Q: The target is the reverse transcriptase zinc-binding domain-containing protein from Triticum urartu: RHWRSPLEDNTCPLCHAQAREDIDHLFFTCQFSSRVWNYLQIQWLACLSPSECLIAASKSFGQPFFKEVVYLATWNVWLLRNGRIFRNERPTFATWRRNFIHDITLLSHRFKP

The starting binder is an antibody Fv: VH: EVQLVESGGGLIQPGGSLRLSCAASGLSISLSFMSWVRQAPGKGLEWVSVIFLGGGTNYADSVKGRFTISRDNSKNTLYLQMNSLRAEDTAVYYCARNPLEFDSWGQGTLVTVSS VL: DIQMTQSPSSLSASVGDRVTITCQASQDIDVLLNWYQQKPGKAPKLLIYDADNLHTGVPSRFSGSGSGTDFTFTISSLQPEDIATYYCQQDDDQLYTFGQGTRLEIK

Computed backbone of the complex, before any changes:
Amino acid sequence: RHWRSPLEDNTCPLCHAQAREDIDHLFFTCQFSSRVWNYLQIQWLACLSPSECLIAASKSFGQPFFKEVVYLATWNVWLLRNGRIFRNERPTFATWRRNFIHDITLLSHRFKP
Amino acid sequence: EVQLVESGGGLIQPGGSLRLSCAASGLSISLSFMSWVRQAPGKGLEWVSVIFLGGGTNYADSVKGRFTISRDNSKNTLYLQMNSLRAEDTAVYYCARNPLEFDSWGQGTLVTVSS
Amino acid sequence: DIQMTQSPSSLSASVGDRVTITCQASQDIDVLLNWYQQKPGKAPKLLIYDADNLHTGVPSRFSGSGSGTDFTFTISSLQPEDIATYYCQQDDDQLYTFGQGTRLEIK
């Protein structure tokens, strides 16, 4: 349940397609989130269970830190969604990218080989 | 704090090959988007190639098929393999971390392709 | 490919002048445009990211504006140390195209 009562509007707060908001749409099929995954070059296979999708995407990614990248990407999508719903902030890809790059950059300084 | 140091430039004949290196310190190259950008003498900046977090790559059309970007995460080093070099590839080559805005740059290494 | 066109190619101005450089993208790039300064013999330096955000440590006389296809870079009061070439750069299509540069000189 949202802090700000969303009344009867349950359309996705991040895209203009008037699709219903749910976890699968918000993070994986929404136009906004699709742009995020394209930017990161992560593709999710349809028709697999959530755990199978993560395993398949992790194998395709084939680099260290897959879980961290996905976590930070989805975390920042969630923050933009909350900003739209609770503070009437405009969600933009530029804002998502700036916040994601900030987070991954902090991580990159901590895990220098 | 962040340092990017390019090396491997030099004089090479047309058709030759050269490998550039970019040693990184103060950051983990495996958690960074990394690019090569070049600048021909007296000319503007030209982006050459990028490597993404997942190891995917993109190239400018002018170098596609001839240049290969790669990295060695254990050495924290970025590479640019340049094959079939042409006179128009003569430039100073910079490595840069480009999370969005190319916020850290090396000092560059000169590549001269001349008979 | 997204093409970036800067104007003017070169510019002379006096200390204290307001300087304006423009950049036009061949297609809508939202606000995904950066501005760089390059002094002779040096690597480029980021000044402004995402059209209007001042990078850390950059003097406040530098500013940017615009969205879509038309972008503007401004130095509100030109200083002698601002002699440089300035580049815009888009990062919307993962090809990171630069403008051709604007060389700025002091009269």

Where do they meet?

A: On a largely helical surface. Heavy L31 lies against the target's hydrophobic F65, I104, L107 and F111, and heavy F33 against target Y39 and I101. Light D50, D91 and D92 form salt bridges with a basic patch made of target R35, R97 and R98.

Numbering is sequential along each chain, and residues not marked heavy or light are the target's. Every structure and effect on binding here is computed rather than measured.

Q: Does the candidate with heavy S30N and heavy G54P strengthen, weaken or preserve binding?

A: It weakens it, by this estimate, so the starting design remains the incumbent. Heavy N30 in CDR-H1 rests on F65 just as serine does, while heavy P54 in CDR-H2 presses on F61, which glycine only grazes. These contacts do not explain the decline.

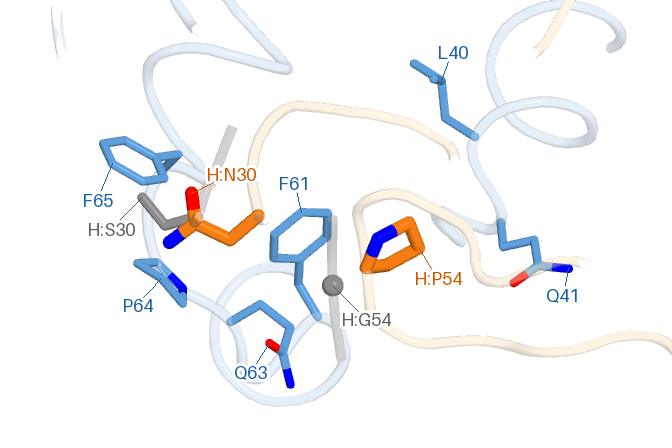
Heavy G54P and S30N near target F61 and F65, with old side chains gray, new ones orange and target residues blue. Dashes in these pictures mark polar contacts in a single prediction; some don't hold up in repeat predictions, and the text doesn't count them.

Q: Do heavy S28T and heavy P99F give the target a stronger partner?

A: No, a weaker one is predicted. In CDR-H3, heavy F99 reaches I101 and I104 and gains a backbone hydrogen bond to Y39. However, heavy T28 loses serine's backbone bond to S108, and neighbouring residues give up contacts with H109, F65 and L107. Loosening CDR-H1 may outweigh the new packing.

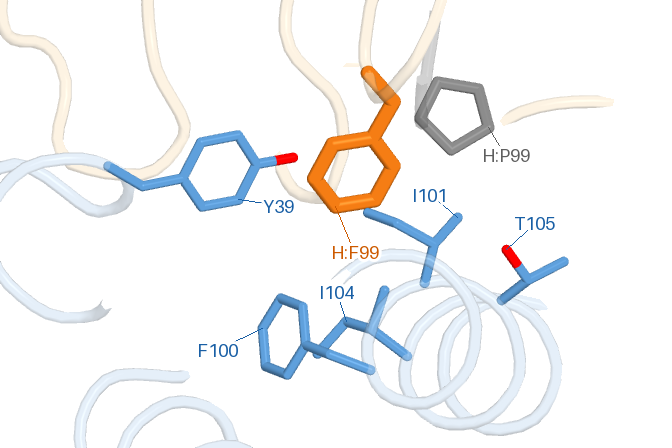
Heavy P99F near target Y39, I101 and I104.

Q: How do heavy S32F and light L32F affect the bound state?

A: The modelled complex is stabilised, and this candidate becomes the incumbent. Heavy S32 hardly reaches S108, whereas phenylalanine lies against both T105 and S108. In CDR-L1, light F32 keeps leucine's contacts with A94 and R97 and adds F93. The broad rings plausibly cover these helices well enough to offset lost backbone bonds to S108 and H109, though neither substitution can be credited alone.

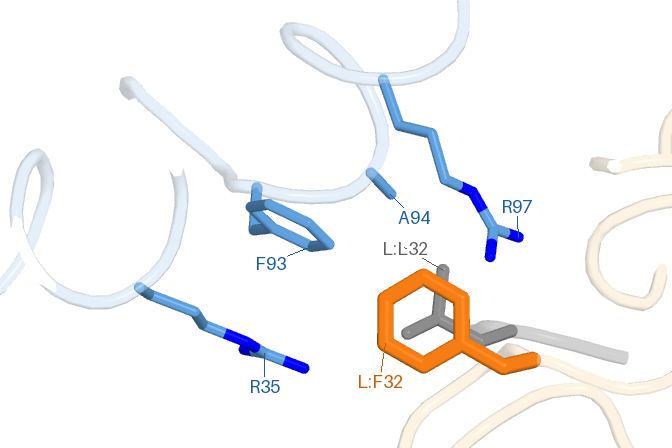
Light L32F near target F93, A94 and R97.

Q: Is heavy P99M with light D30W an improvement on the incumbent?

A: No, it is predicted to be a large step backward. Heavy M99 adds packing against F100 and I101 and a backbone bond to Y39, while light position 30 has no stable target contact before or after. The contacts leave the loss unexplained, although removing negative charge from a chain facing arginines could contribute.

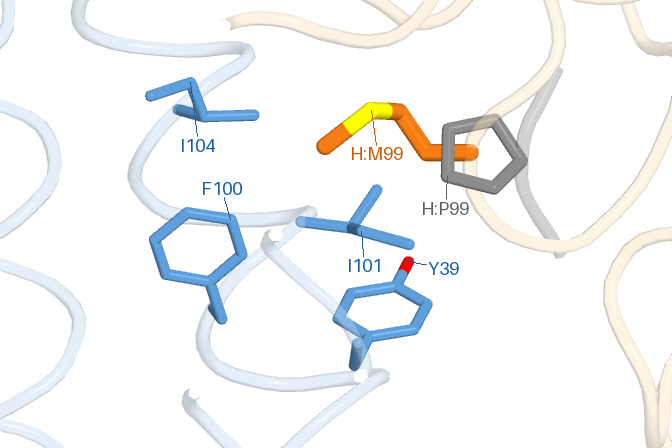
Heavy P99M near target Y39, F100 and I101.

Q: What is your estimate for heavy S30L with heavy G54S?

A: Binding is expected to strengthen, and both substitutions are carried forward. Heavy L30 extends serine's contact with F65 to P64, a nonpolar pair well suited to leucine. Heavy S54 offers a hydroxyl that glycine lacks, hydrogen-bonding to Q41 and resting on F61. Elsewhere, heavy P99 gains a backbone bond to Y39 and heavy N73 loses its bond to Q63. Either substitution, or both, could be responsible.

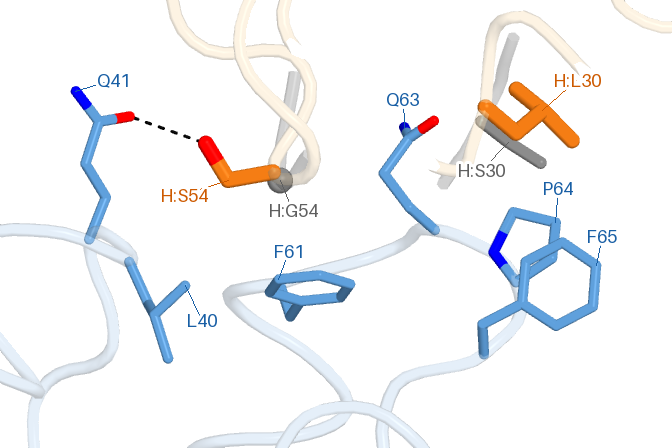
Heavy G54S and S30L near target Q41, F61, P64 and F65.

Q: Do heavy L30T, heavy F32L, light F32M and light D50F make a stronger partner?

A: No, a weaker one, as modelled. Heavy T30 retains P64 and F65, but heavy L32 loses the ring's packing on T105 and S108, and light M32 lets go of R35 and R97. In CDR-L2, light F50 sits against R97 and R98 without aspartate's salt bridges. Reduced coverage and lost charge pairing are both plausible costs.

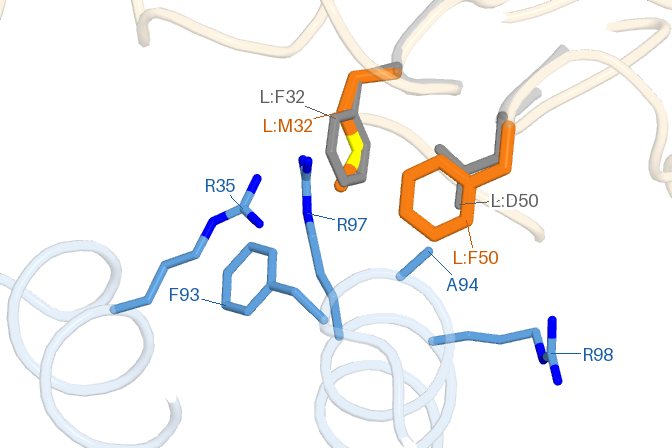
Light F32M and D50F near target F93, R97 and R98.

Q: What is the impact of heavy L27F and heavy P99K on the bound state?

A: It is essentially unaltered in the prediction, so the incumbent stays. Heavy position 27 only brushes P113 with either side chain. Heavy K99 keeps I101 and adds T105 but loses the backbone bond to Y39, possibly an even trade.

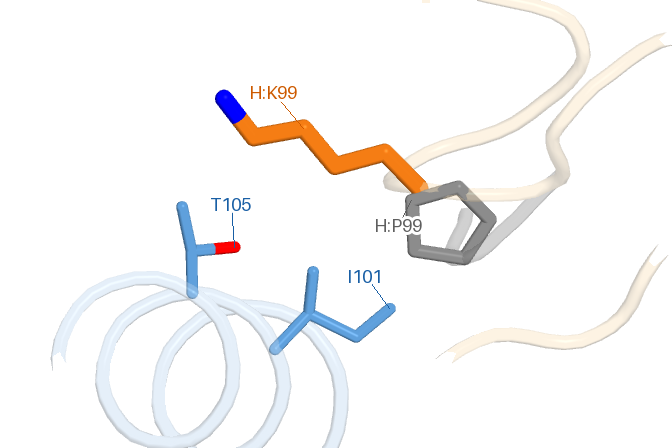
Heavy P99K near target I101 and T105.

Q: Is heavy P99K an improvement when paired with heavy S28T?

A: No, it is predicted to be roughly equal to the incumbent. The lysine again exchanges the Y39 bond for contact with T105. Heavy position 28 is now peripheral, skimming F111 as either serine or threonine, so an extra methyl group probably has little to act on.

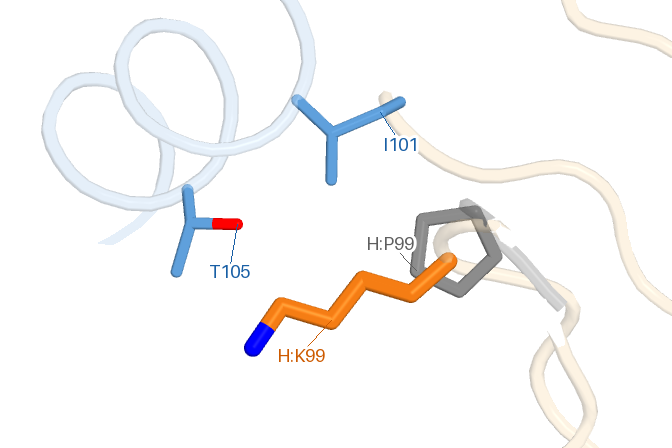
Heavy P99K beside target I101 and T105.

Q: Do light N53D and light D91Y strengthen, weaken or preserve binding?

A: They weaken it greatly, by this estimate. In CDR-L3, light Y91 still hydrogen-bonds to R97 and lies against it, but cannot replace aspartate's salt bridge. Light D53 loses asparagine's faint contact with R98, so its new charge finds no steady partner. Heavy P99 also disengages from Y39 and I101. The broken salt bridge is a likely cause, though it is not isolated.

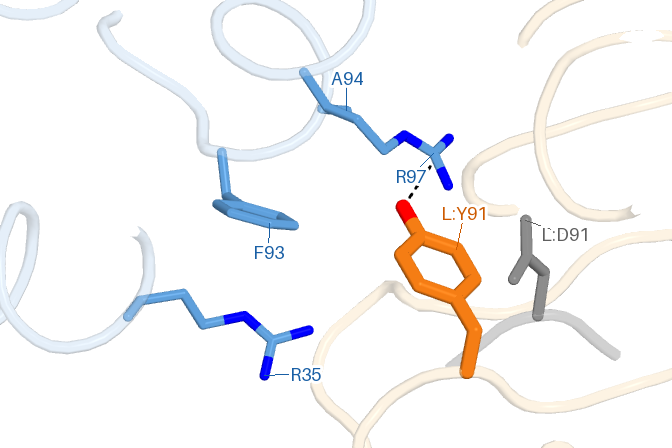
Light D91Y near target R35 and R97.

Q: Does the target get a stronger partner from heavy F52Y, heavy P99F, light V31I and light F32L?

A: No, a far weaker one is predicted. Heavy Y52 keeps the contact with Q41, heavy F99 spreads across Y39, F100, I101 and I104, and light I31 settles onto A94. Light L32, however, holds only A94, where phenylalanine also covers R35, F93 and R97. Losing that ring may cost more than the added packing returns, or the bulk at heavy 99 may itself be unhelpful.

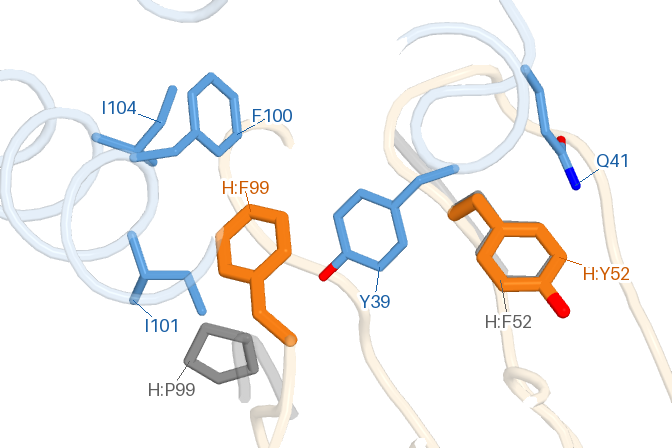
Heavy P99F and F52Y near target Y39, Q41, F100 and I101.

Q: How would you characterise the effect of heavy F52Y with heavy G56D?

A: The computed bound state is about as stable as before, and neither substitution is kept. Either aromatic ring at heavy 52 leans on Q41, and heavy D56, like glycine, scarcely reaches it. The added hydroxyl and carboxylate appear to find nothing useful to pair with.

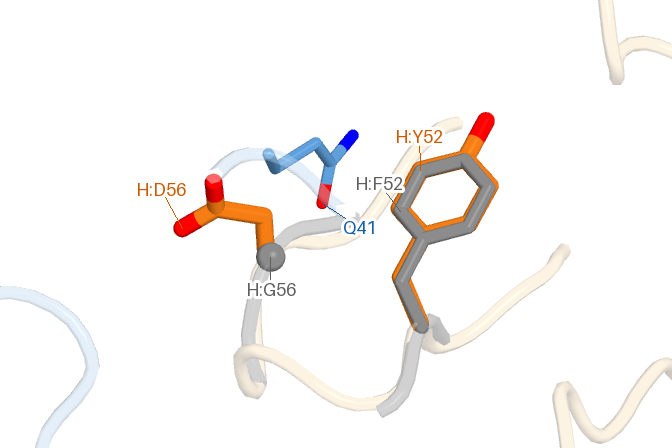
Heavy F52Y and G56D near target Q41.

Q: Does light F32I with light D50V improve on the incumbent?

A: No, the prediction is a large step backward. Light I32 has only glancing contact with R35, F93 and R97, all of which the ring covers. Light V50 forfeits the salt bridges to R97 and R98. Compact, branched hydrocarbons seem to lack both the reach and the charge this patch favours.

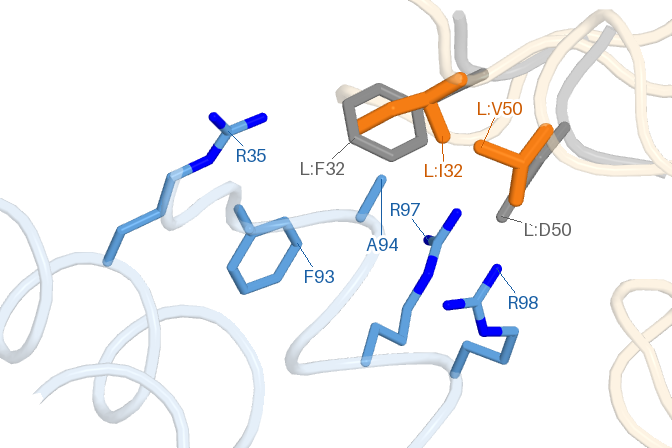
Light F32I and D50V near target R35, F93, R97 and R98.

Q: What do you estimate for G26E, L27F, P99K and L100G, all on the heavy chain?

A: Predicted binding strengthens, and this candidate becomes the incumbent. Heavy E26 forms a salt bridge with K112, which glycine merely grazes, while heavy F27 stays marginal. Heavy K99 keeps I101 but loses the Y39 bond. Heavy G100 gives up leucine's packing on R97, R98 and I101, yet neighbouring heavy E101 gains a salt bridge to R98, perhaps because glycine lets the loop adjust.

Since heavy L27F and P99K together make little difference, the gain probably involves heavy G26E, heavy L100G or both.

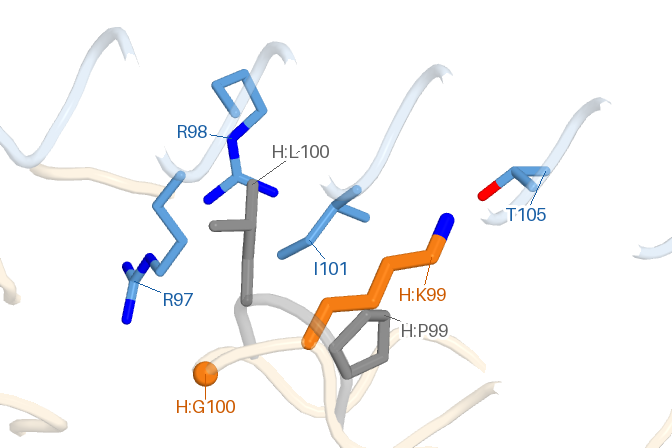
Heavy P99K and L100G near target R97, R98 and I101.

Q: Do heavy F32V and heavy E101Q yield a stronger partner?

A: No, a roughly equivalent one is predicted, so the incumbent stays. Heavy V32 loses the ring's packing on I104, T105 and S108, and neutral heavy Q101 loses the R98 salt bridge. Meanwhile, heavy E26 gains a backbone bond to H109 and heavy F27 settles against S108 and H109, which may compensate.

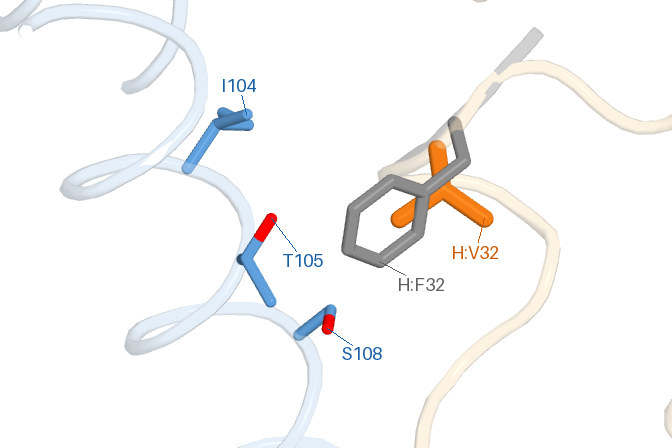
Heavy F32V near target I104, T105 and S108.

Q: What do heavy G55P and light D50N do to the bound state?

A: They destabilise it, as modelled. Heavy P55 gains contact with F61, as does heavy L53, but framework residue heavy R71 loses its hydrogen bond to Q63. Light N50 resembles aspartate in shape but lacks its charge, and the salt bridges to R97 and R98 disappear. That loss is a plausible cause, though the proline may share the blame.

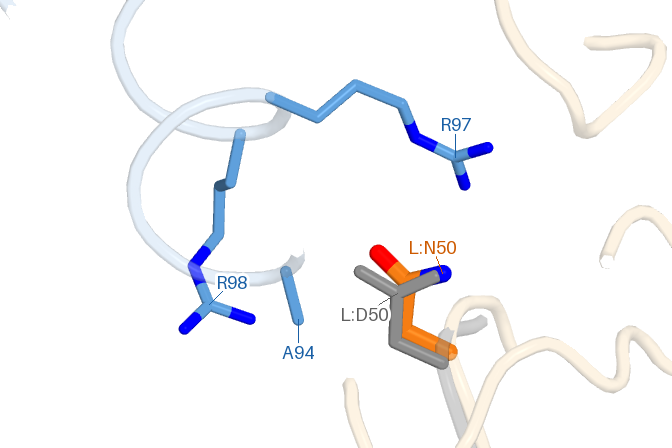
Light D50N near target R97 and R98.

Q: Which design comes out best overall?

A: The one carrying heavy G26E, L27F, S30L, S32F, G54S, P99K and L100G, plus light L32F. It is predicted to bind far better than the start, with a confidently modelled interface.

Its sequence is: VH: EVQLVESGGGLIQPGGSLRLSCAASEFSILLFFMSWVRQAPGKGLEWVSVIFLSGGTNYADSVKGRFTISRDNSKNTLYLQMNSLRAEDTAVYYCARNKGEFDSWGQGTLVTVSS VL: DIQMTQSPSSLSASVGDRVTITCQASQDIDVFLNWYQQKPGKAPKLLIYDADNLHTGVPSRFSGSGSGTDFTFTISSLQPEDIATYYCQQDDDQLYTFGQGTRLEIK

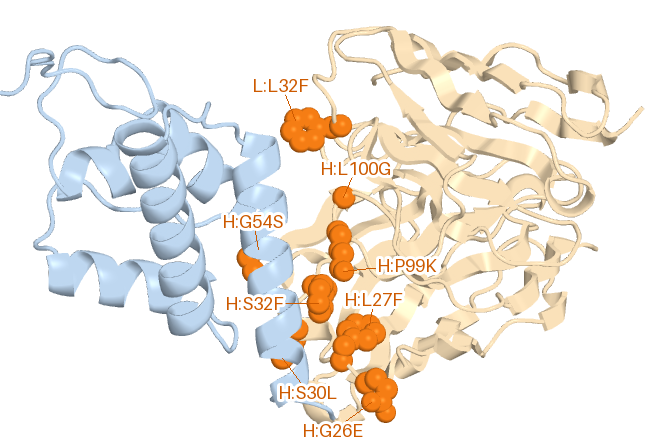
The whole final complex, with the target pale blue, the binder pale orange and side chains that differ from the start as orange spheres.

Q: What does this target want from a binder?

A: The predictions favour acidic side chains facing its basic residues: light D50 at R97 and R98, light D91 at R97 and light D92 at R35, supplemented by heavy E26 at K112 and heavy E101 at R98. They also favour an aromatic ring at light 32, across F93, A94 and R97.

On the hydrophobic surface, the favoured design places heavy L30 over P64 and F65, heavy L31 over F65, I104 and L107, and heavy F33 on Y39, with small, polar heavy S54 bonding to Q41. Heavy F32 suits T105 and S108, although it and heavy E101 can be replaced together at little predicted cost.

Avoid removing the charge at light 50 or 91, or the ring at light 32, and be wary of phenylalanine or methionine at heavy 99. Every candidate with such a substitution fares worse, even those that add packing, although each also carries other changes.